Designing a minibinder against bacterial ribosomal protein bS6

The chemical problem at this site on bS6, a protein of the bacterial small ribosomal subunit, is a mixed surface. Valine, isoleucine, methionine and aromatic side chains lie across its strands and loops, interspersed with glutamates and arginines, and a binder has to accommodate both kinds of chemistry at close range.

Target sequence: MAKVTANYEVVYIVDPAQGEESIAAMVAKFKALAEQHGSAVEVEEWGARKLAYPINYKNDGYYVLMTFTSGPEFPKELDRVLGITEGVMRSMIVCKGE

Starting minibinder, 80 residues: SAYHANLLRIVREGLREAKAEGDEKAYSQLSEVERIVEEFVAVEGADVDDFVRKLKKVFVGGPTPVKRVIEDLVMYAESQ

Backbone model:
Amino acid sequence: MAKVTANYEVVYIVDPAQGEESIAAMVAKFKALAEQHGSAVEVEEWGARKLAYPINYKNDGYYVLMTFTSGPEFPKELDRVLGITEGVMRSMIVCKGE
Amino acid sequence: SAYHANLLRIVREGLREAKAEGDEKAYSQLSEVERIVEEFVAVEGADVDDFVRKLKKVFVGGPTPVKRVIEDLVMYAESQ
């Protein structure tokens, strides 16, 4: 089977205590990473919200939805990178199919 | 258990918000999400991977209010 691309969505939550400028830089960083490894990159910032449950004793998070098209290796790498990035509290990646 | 109670709380708060906003599409989809949660919590030792898979299917087709509830459910379930 040749290379297969699909549509993905990632939701990640960042610690809002790092401030607006740091959050904007982080969002731009992950957008650029997706543009390097895929296409059709869109970002929807859901903004600061009270967490549904505490994470590391924090009660607030800044939520970001990013959508992109790529082959299957990038979502695996993105998930790994999000999981080790300081200030990212949680993430979830979903394949939309295609 | 507290785990199951929290799953129900998350989806039911989402339903309450959708009703308050008059968002009929979100309310309908979150009612389906509530059914999925209720099935999961009804069985001791239910398959978490199957639960997450069902939730992610609704995520793909859902508007933003539904997506927010689903990611909270999935992230909570996976953190346990």
């Amino acid at each position: 089977m040749a290379k297969v691309t699909a549509n993905y969505e990632v939701v990640y939550i960042v610690d809002p205590a790092q401030g607006e400028e740091s959050i904007a830089a982080m969002v731009a960083k992950f957008k650029a990473l997706a543009e390097q490894h895929g296409s059709a990159v869109e970002v929807e910032e859901w903004g600061a919200r009270k967490l549904a449950y505490p994470i590391n004793y924090k009660n607030d998070g800044y939520y970001v939805l990013m959508t992109f098209t790529s082959g299957p290796e990038f979502p695996k790498e993105l998930d790994r990178v999000l999981g080790i990035t300081e200030g990212v509290m949680r993430s979830m990646i979903v394949c939309k199919g295609e | 258990s507290a785990y199951h109670a929290n799953l129900l709380r998350i989806v039911r708060e989402g339903l309450r918000e959708a009703k308050a906003e008059g968002d009929e599409k979100a309310y309908s989809q979150l009612s389906e999400v509530e059914r999925i949660v209720e099935e999961f919590v009804a069985v001791e030792g239910a398959d978490v991977d199957d639960f997450v898979r069902k939730l992610k299917k609704v995520f793909v087709g859902g508007p933003t209010p539904v997506k927010r509830v689903i990611e909270d459910l999935v992230m909570y379930a996976e953190s346990q």

The starting design met the target mainly through helices 3 and 4, with helix 1 touching a loop. A script chose the changes, and each mutant was made from the best design so far and compared with it. No binding was measured; all structures and outcomes here are computational predictions.

1. Following F59R, predicted binding to the target was greatly reduced. Phe59, on binder helix 3, had rested against the target's Glu9, Val11, Met92 and Val94. Arginine could in principle pair with that glutamate, but it also brought a charge to a mostly nonpolar patch, which probably cost more. The mutant had no reliable bound position, and the starting design stayed.

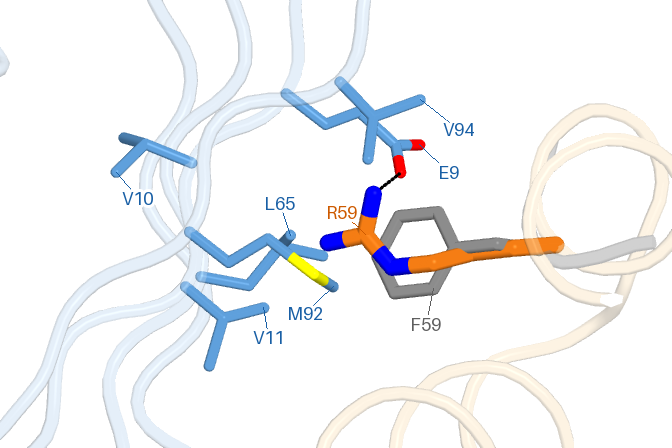
F59R beside target Glu9, Val11, Met92 and Val94, with the old side chain in gray, the new one in orange and target residues in blue. Only one of the repeated predictions is pictured each time, with dashes for its possible hydrogen bonds; the text counts only contacts that most of the models share.

2. The binder bearing F59H and V74I was predicted to engage the target far less tightly than the starting design. Histidine offered a smaller, more polar ring at position 59, while isoleucine added bulk on helix 4, where Val74 had touched target Met92. With no trustworthy complex to inspect, the two effects could not be separated, and neither change was kept.

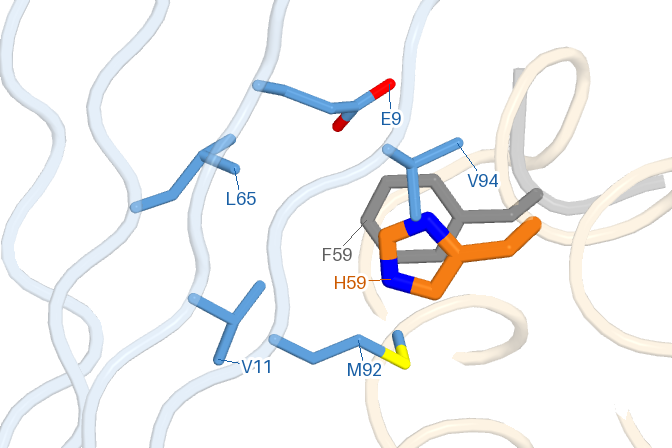
F59H with target Glu9, Val11, Leu65, Met92 and Val94.

3. Where F59V and T64Y were made, modelled affinity fell steeply. Valine was probably too short to cover the patch under the binder's Phe59. On helix 4, Thr64 had hydrogen-bonded to target Glu44 and leaned on Trp46, and tyrosine would hold its hydroxyl much farther out. The mutant could not be placed with confidence and was dropped.

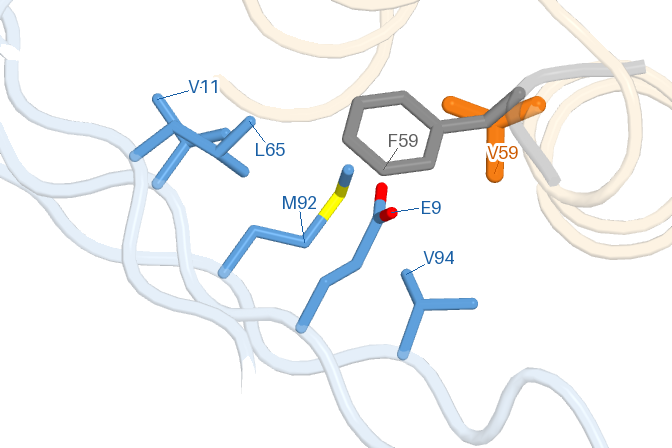
F59V among target Glu9, Val11, Met92 and Val94.

4. Predicted affinity after I10K and K56M was much lower. Ile10 on binder helix 1 had touched the target's loop residue Ala52, and Lys56 on helix 3 had lain against target Met92 and Val94. The pair added a charge at one nonpolar contact and removed one at another. No dependable complex emerged to show which mattered, and both were discarded.

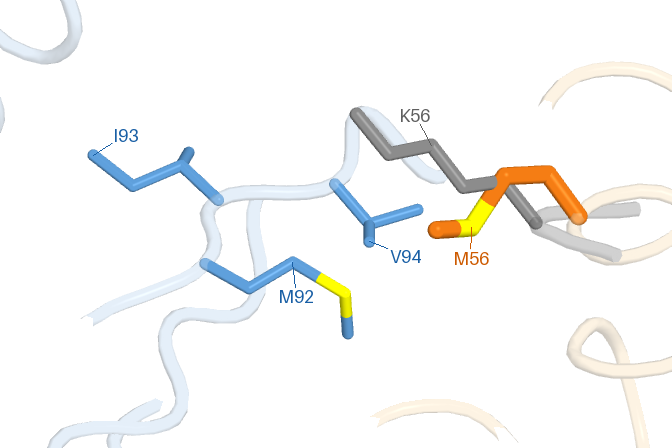
K56M laid onto the earlier design's pose, near target Met92, Ile93 and Val94.

5. Against the best design so far, F59Y likely lost on binding, by a wide computed margin. The only addition was a hydroxyl on the binder's ring, yet the bound arrangement became uncertain. The patch around target Val11, Met92 and Val94 may have lacked room for it, or a partner to make up for its lost water. Phe59 stayed.

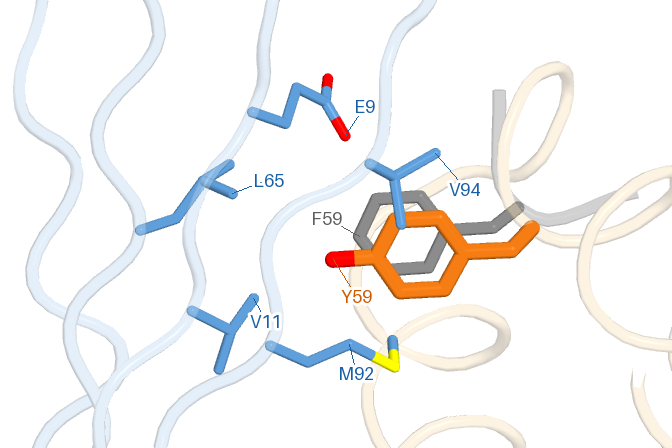
F59Y with target Glu9, Val11, Leu65, Met92 and Val94.

6. Following D72Y and Y76W, both on helix 4, predicted binding was sharply reduced. The binder's Asp72 had touched target Ala52 and hydrogen-bonded to Tyr63, while its Tyr76 had rested on target Tyr53. Two larger side chains a helical turn apart may have crowded that loop, though the complex was too uncertain to tell. Neither was retained.

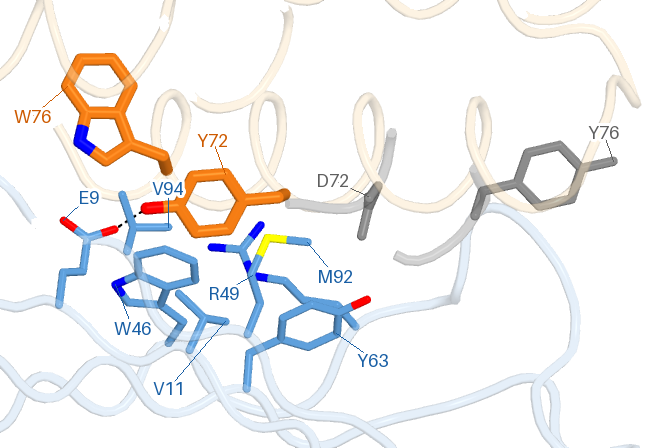
D72Y and Y76W, shown with target residues including Trp46, Arg49 and Tyr63.

7. The binder bearing F59M and D72N was expected to hold the target much more weakly than the starting design. Methionine kept position 59 nonpolar but gave up the flat ring, and asparagine removed the charge from the binder's hydrogen-bond partner for target Tyr63. Either could have mattered. No convincing placement was found, and the mutant was set aside.

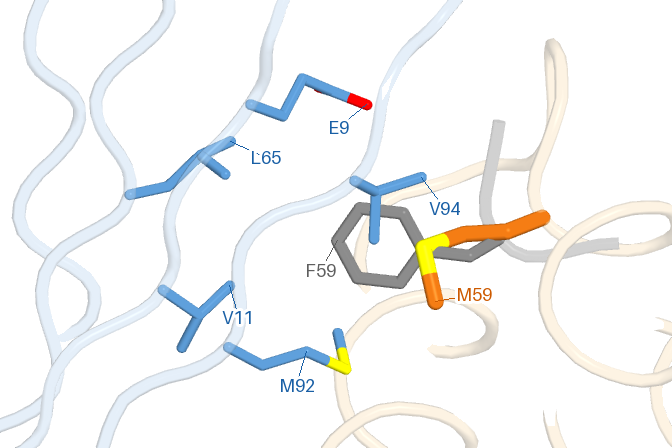
F59M overlaid on the earlier design's pose, with target Glu9, Val11, Met92 and Val94.

8. Where K67R was made, predicted affinity dropped a long way. Lys67 on binder helix 4 had formed a salt bridge with target Glu9 and lain against Trp46. Arginine preserved the charge, so the likely difficulty was fitting its longer reach and broad, flat end between those residues. The complex was no longer well defined, and lysine was kept.

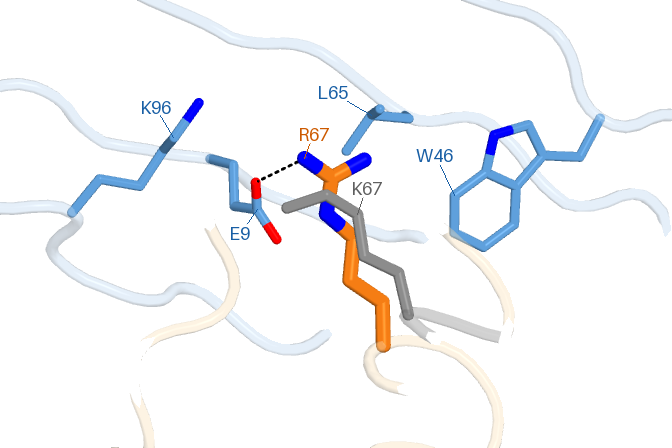
K67R with target Glu9, Trp46, Leu65 and Lys96.

9. Computed affinity after K56F and M75W was greatly reduced. Met75 on binder helix 4 had nestled among target Ile13, Tyr53 and Arg90, with a backbone hydrogen bond to Tyr53, and binder Lys56 had covered target Met92 and Val94. Rigid rings may have fitted poorly where flexible chains had sat, but there was no reliable structure to confirm it. Both changes were dropped.

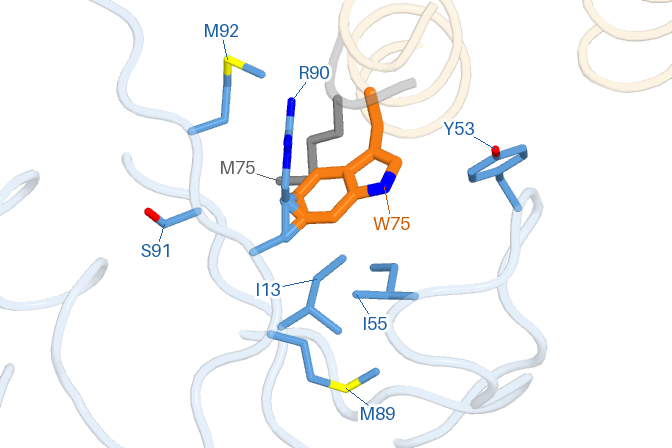
M75W amid target Ile13, Tyr53, Arg90 and Met92.

10. Against the best design so far, F59Y with Y76R was predicted to lose heavily on binding. Arginine removed the binder's aromatic partner for target Tyr53, and the mutant had no clear bound position. Since F59Y had already done comparable harm alone, this said little about position 76. The starting design remained in place.

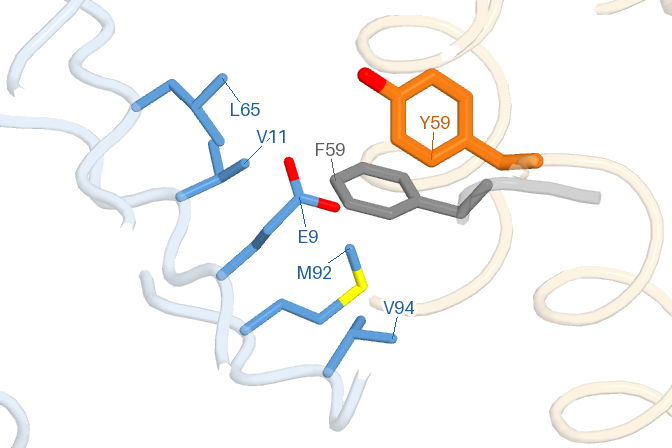
F59Y superimposed on the earlier design's pose, beside target Glu9, Val11, Met92 and Val94.

11. Following D50E and R68I, predicted binding was enhanced. Arg68 on binder helix 4 had lain against target Trp46 and Arg49, bringing two positive charges close together. Isoleucine kept both contacts without that repulsion, and binder Glu71 gained a salt bridge to target Arg90. Position 50, on helix 3, made no consistent target contact before or after, so R68I was the likelier cause, although it was not tested alone. Both changes were carried forward.

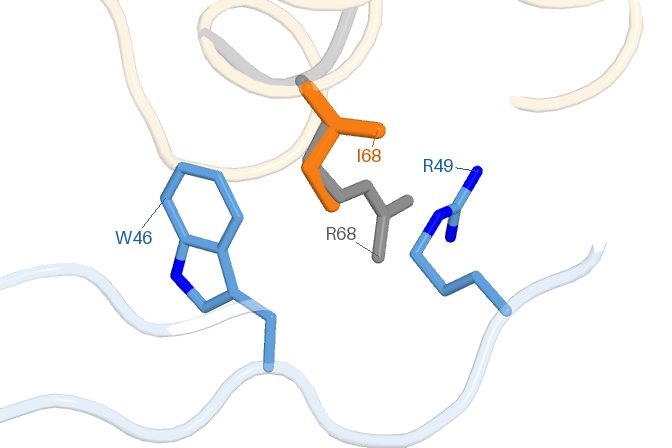
R68I next to target Trp46 and Arg49.

12. The binder bearing K56M and T64H was predicted to engage the target far less tightly than the new best design. Met56 still touched target Met92 and Val94, and His64 still touched Trp46, but the hydrogen bond to target Glu44 was gone. Elsewhere, binder Glu17 gained a salt bridge to target Arg49, and target Tyr53 gained a backbone hydrogen bond from binder Tyr76 while losing contact with Ser79. Losing the Glu44 bond or the lysine's charge could each have contributed. Neither change was kept.

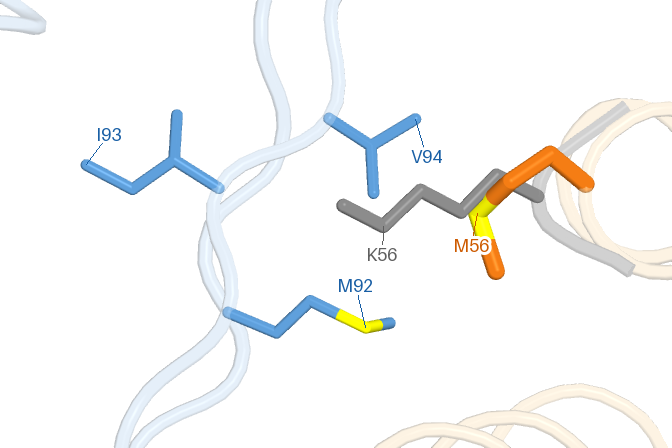
K56M with target Met92, Ile93 and Val94.

13. Where R9E and F59H were made, modelled affinity declined. Arg9 on binder helix 1 had hydrogen-bonded to the backbone of target Ala52, whereas glutamate only grazed Tyr53. His59 made a hydrogen bond to target Glu9 and still touched Met92, but no longer reached Val11 or Val94. The binder also lost the links from its Thr64, Glu71 and Ser79 to target Glu44, Arg90 and Tyr53, respectively. The new hydrogen bond apparently could not repay all this, and the mutant was discarded.

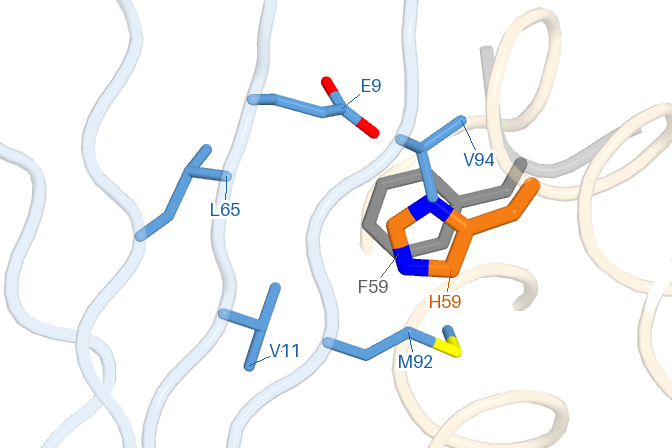
F59H beside target Glu9, Val11, Met92 and Val94.

14. Predicted affinity after E71S was greatly improved. Glu71 on binder helix 4 had paired with target Arg90 while lying over the nonpolar Val11, Ile13 and Met92. Serine still touched Val11 and Met92, binder Met75 now reached target Val11 and Ser91, and binder Lys56 gained a hydrogen bond to the backbone of target Ile93. The salt bridges from binder positions 71 and 78 to Arg90 disappeared, as did binder Ser79's contact with Tyr53. Taking a bulky, charged group off a hydrophobic surface probably outweighed those losses and let its neighbours settle closer. E71S was carried forward.

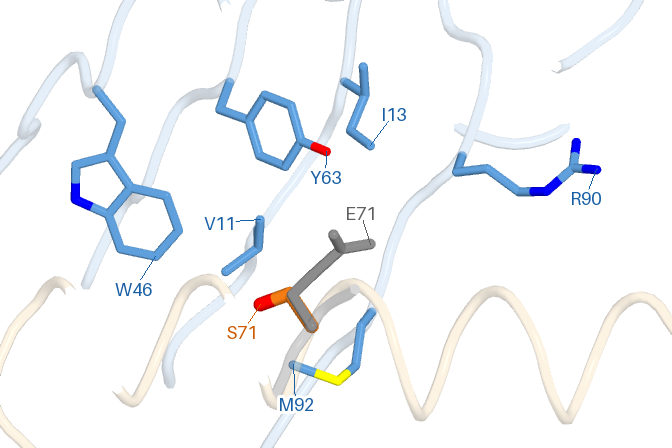
E71S with target Val11, Ile13, Arg90 and Met92.

15. Against the best design so far, E24V likely tied on predicted binding. Position 24, on binder helix 2, had no lasting contact with the target as either glutamate or valine, which plausibly explained why so different a side chain mattered so little. The change was not adopted.

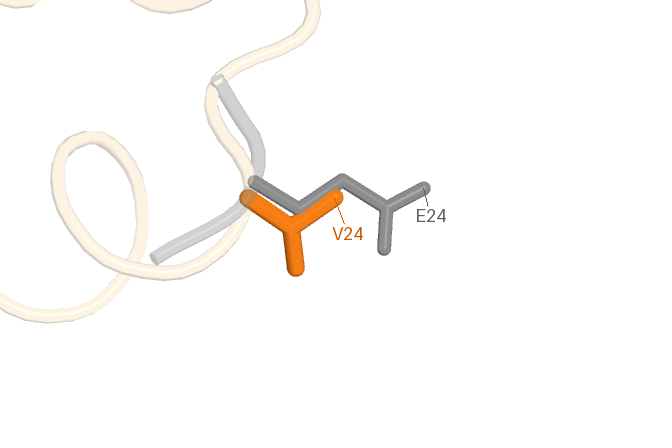
E24V, with no target residue near enough to be drawn.

16. Following K57R and F59L, both on helix 3, predicted binding was strongly reduced. Binder Lys57 had only brushed target Glu98, and arginine made no consistent contact. Leu59 held on to target Val94 but lost Glu9, Val11 and Met92. That shrunken coverage was the more probable cause, suggesting that hydrophobicity alone was not enough, although the changes were not separated. Neither was kept.

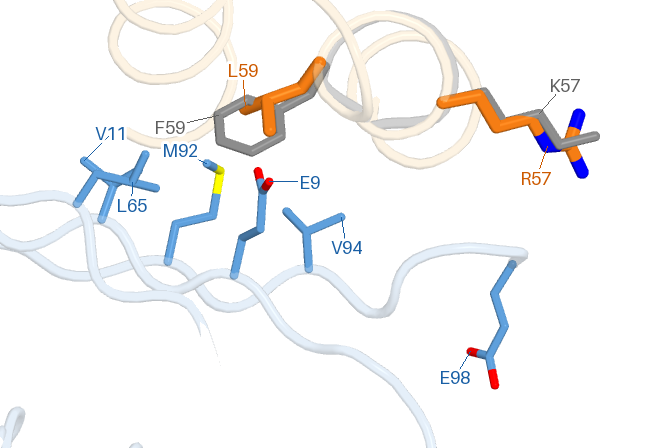
F59L and K57R with target Glu9, Val11, Met92, Val94 and Glu98.

The best design overall was mutant 14, carrying D50E, R68I and E71S. It was predicted to bind far better than the start, with a confidently modelled interface.

Final sequence: SAYHANLLRIVREGLREAKAEGDEKAYSQLSEVERIVEEFVAVEGADVDEFVRKLKKVFVGGPTPVKIVISDLVMYAESQ

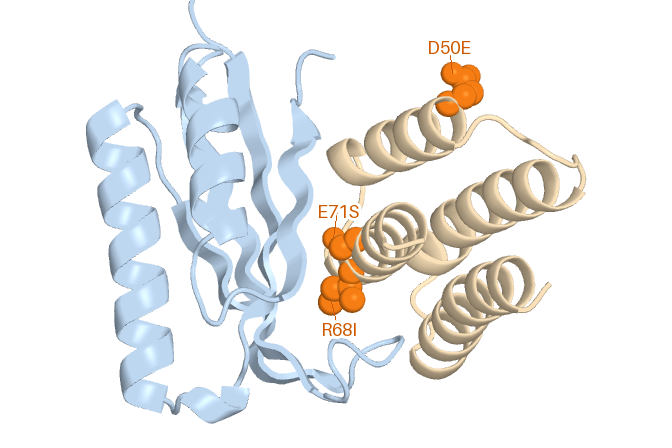
The whole final complex, with the target in pale blue, the binder in pale orange and the side chains that differ from the start as orange spheres.

On binder helix 3, the predictions favored phenylalanine at 59, spread over target Glu9, Val11, Met92 and Val94. Every mutant that replaced it fared worse, although only arginine and tyrosine were tried alone. Nearby, the best design kept Lys56, lying along target Met92 and Val94 and bonding to the backbone of Ile93.

On helix 4, they favored lysine over arginine at 67 for pairing with target Glu9, a small neutral residue at 71 over target Val11 and Met92, and probably a nonpolar one at 68 beside target Trp46 and Arg49. Binder Thr64 and Asp72 supplied hydrogen bonds to target Glu44 and Tyr63, flexible Met75 covered the surface around target Ile13, and aromatic Tyr76 met target Tyr53. From helix 1, Arg9 and Ile10 held target Ala52. These supporting residues, like Lys56, were only changed in pairs, so their individual requirements remained less certain.

Overall, the predictions favored covering the target's hydrophobic strands with well-fitted, mostly uncharged groups. They argued against charge at binder positions 59 and 71, even when it bought a salt bridge, and more tentatively against a positive residue at 68 or bulky rings in place of the polar and flexible side chains that already fitted.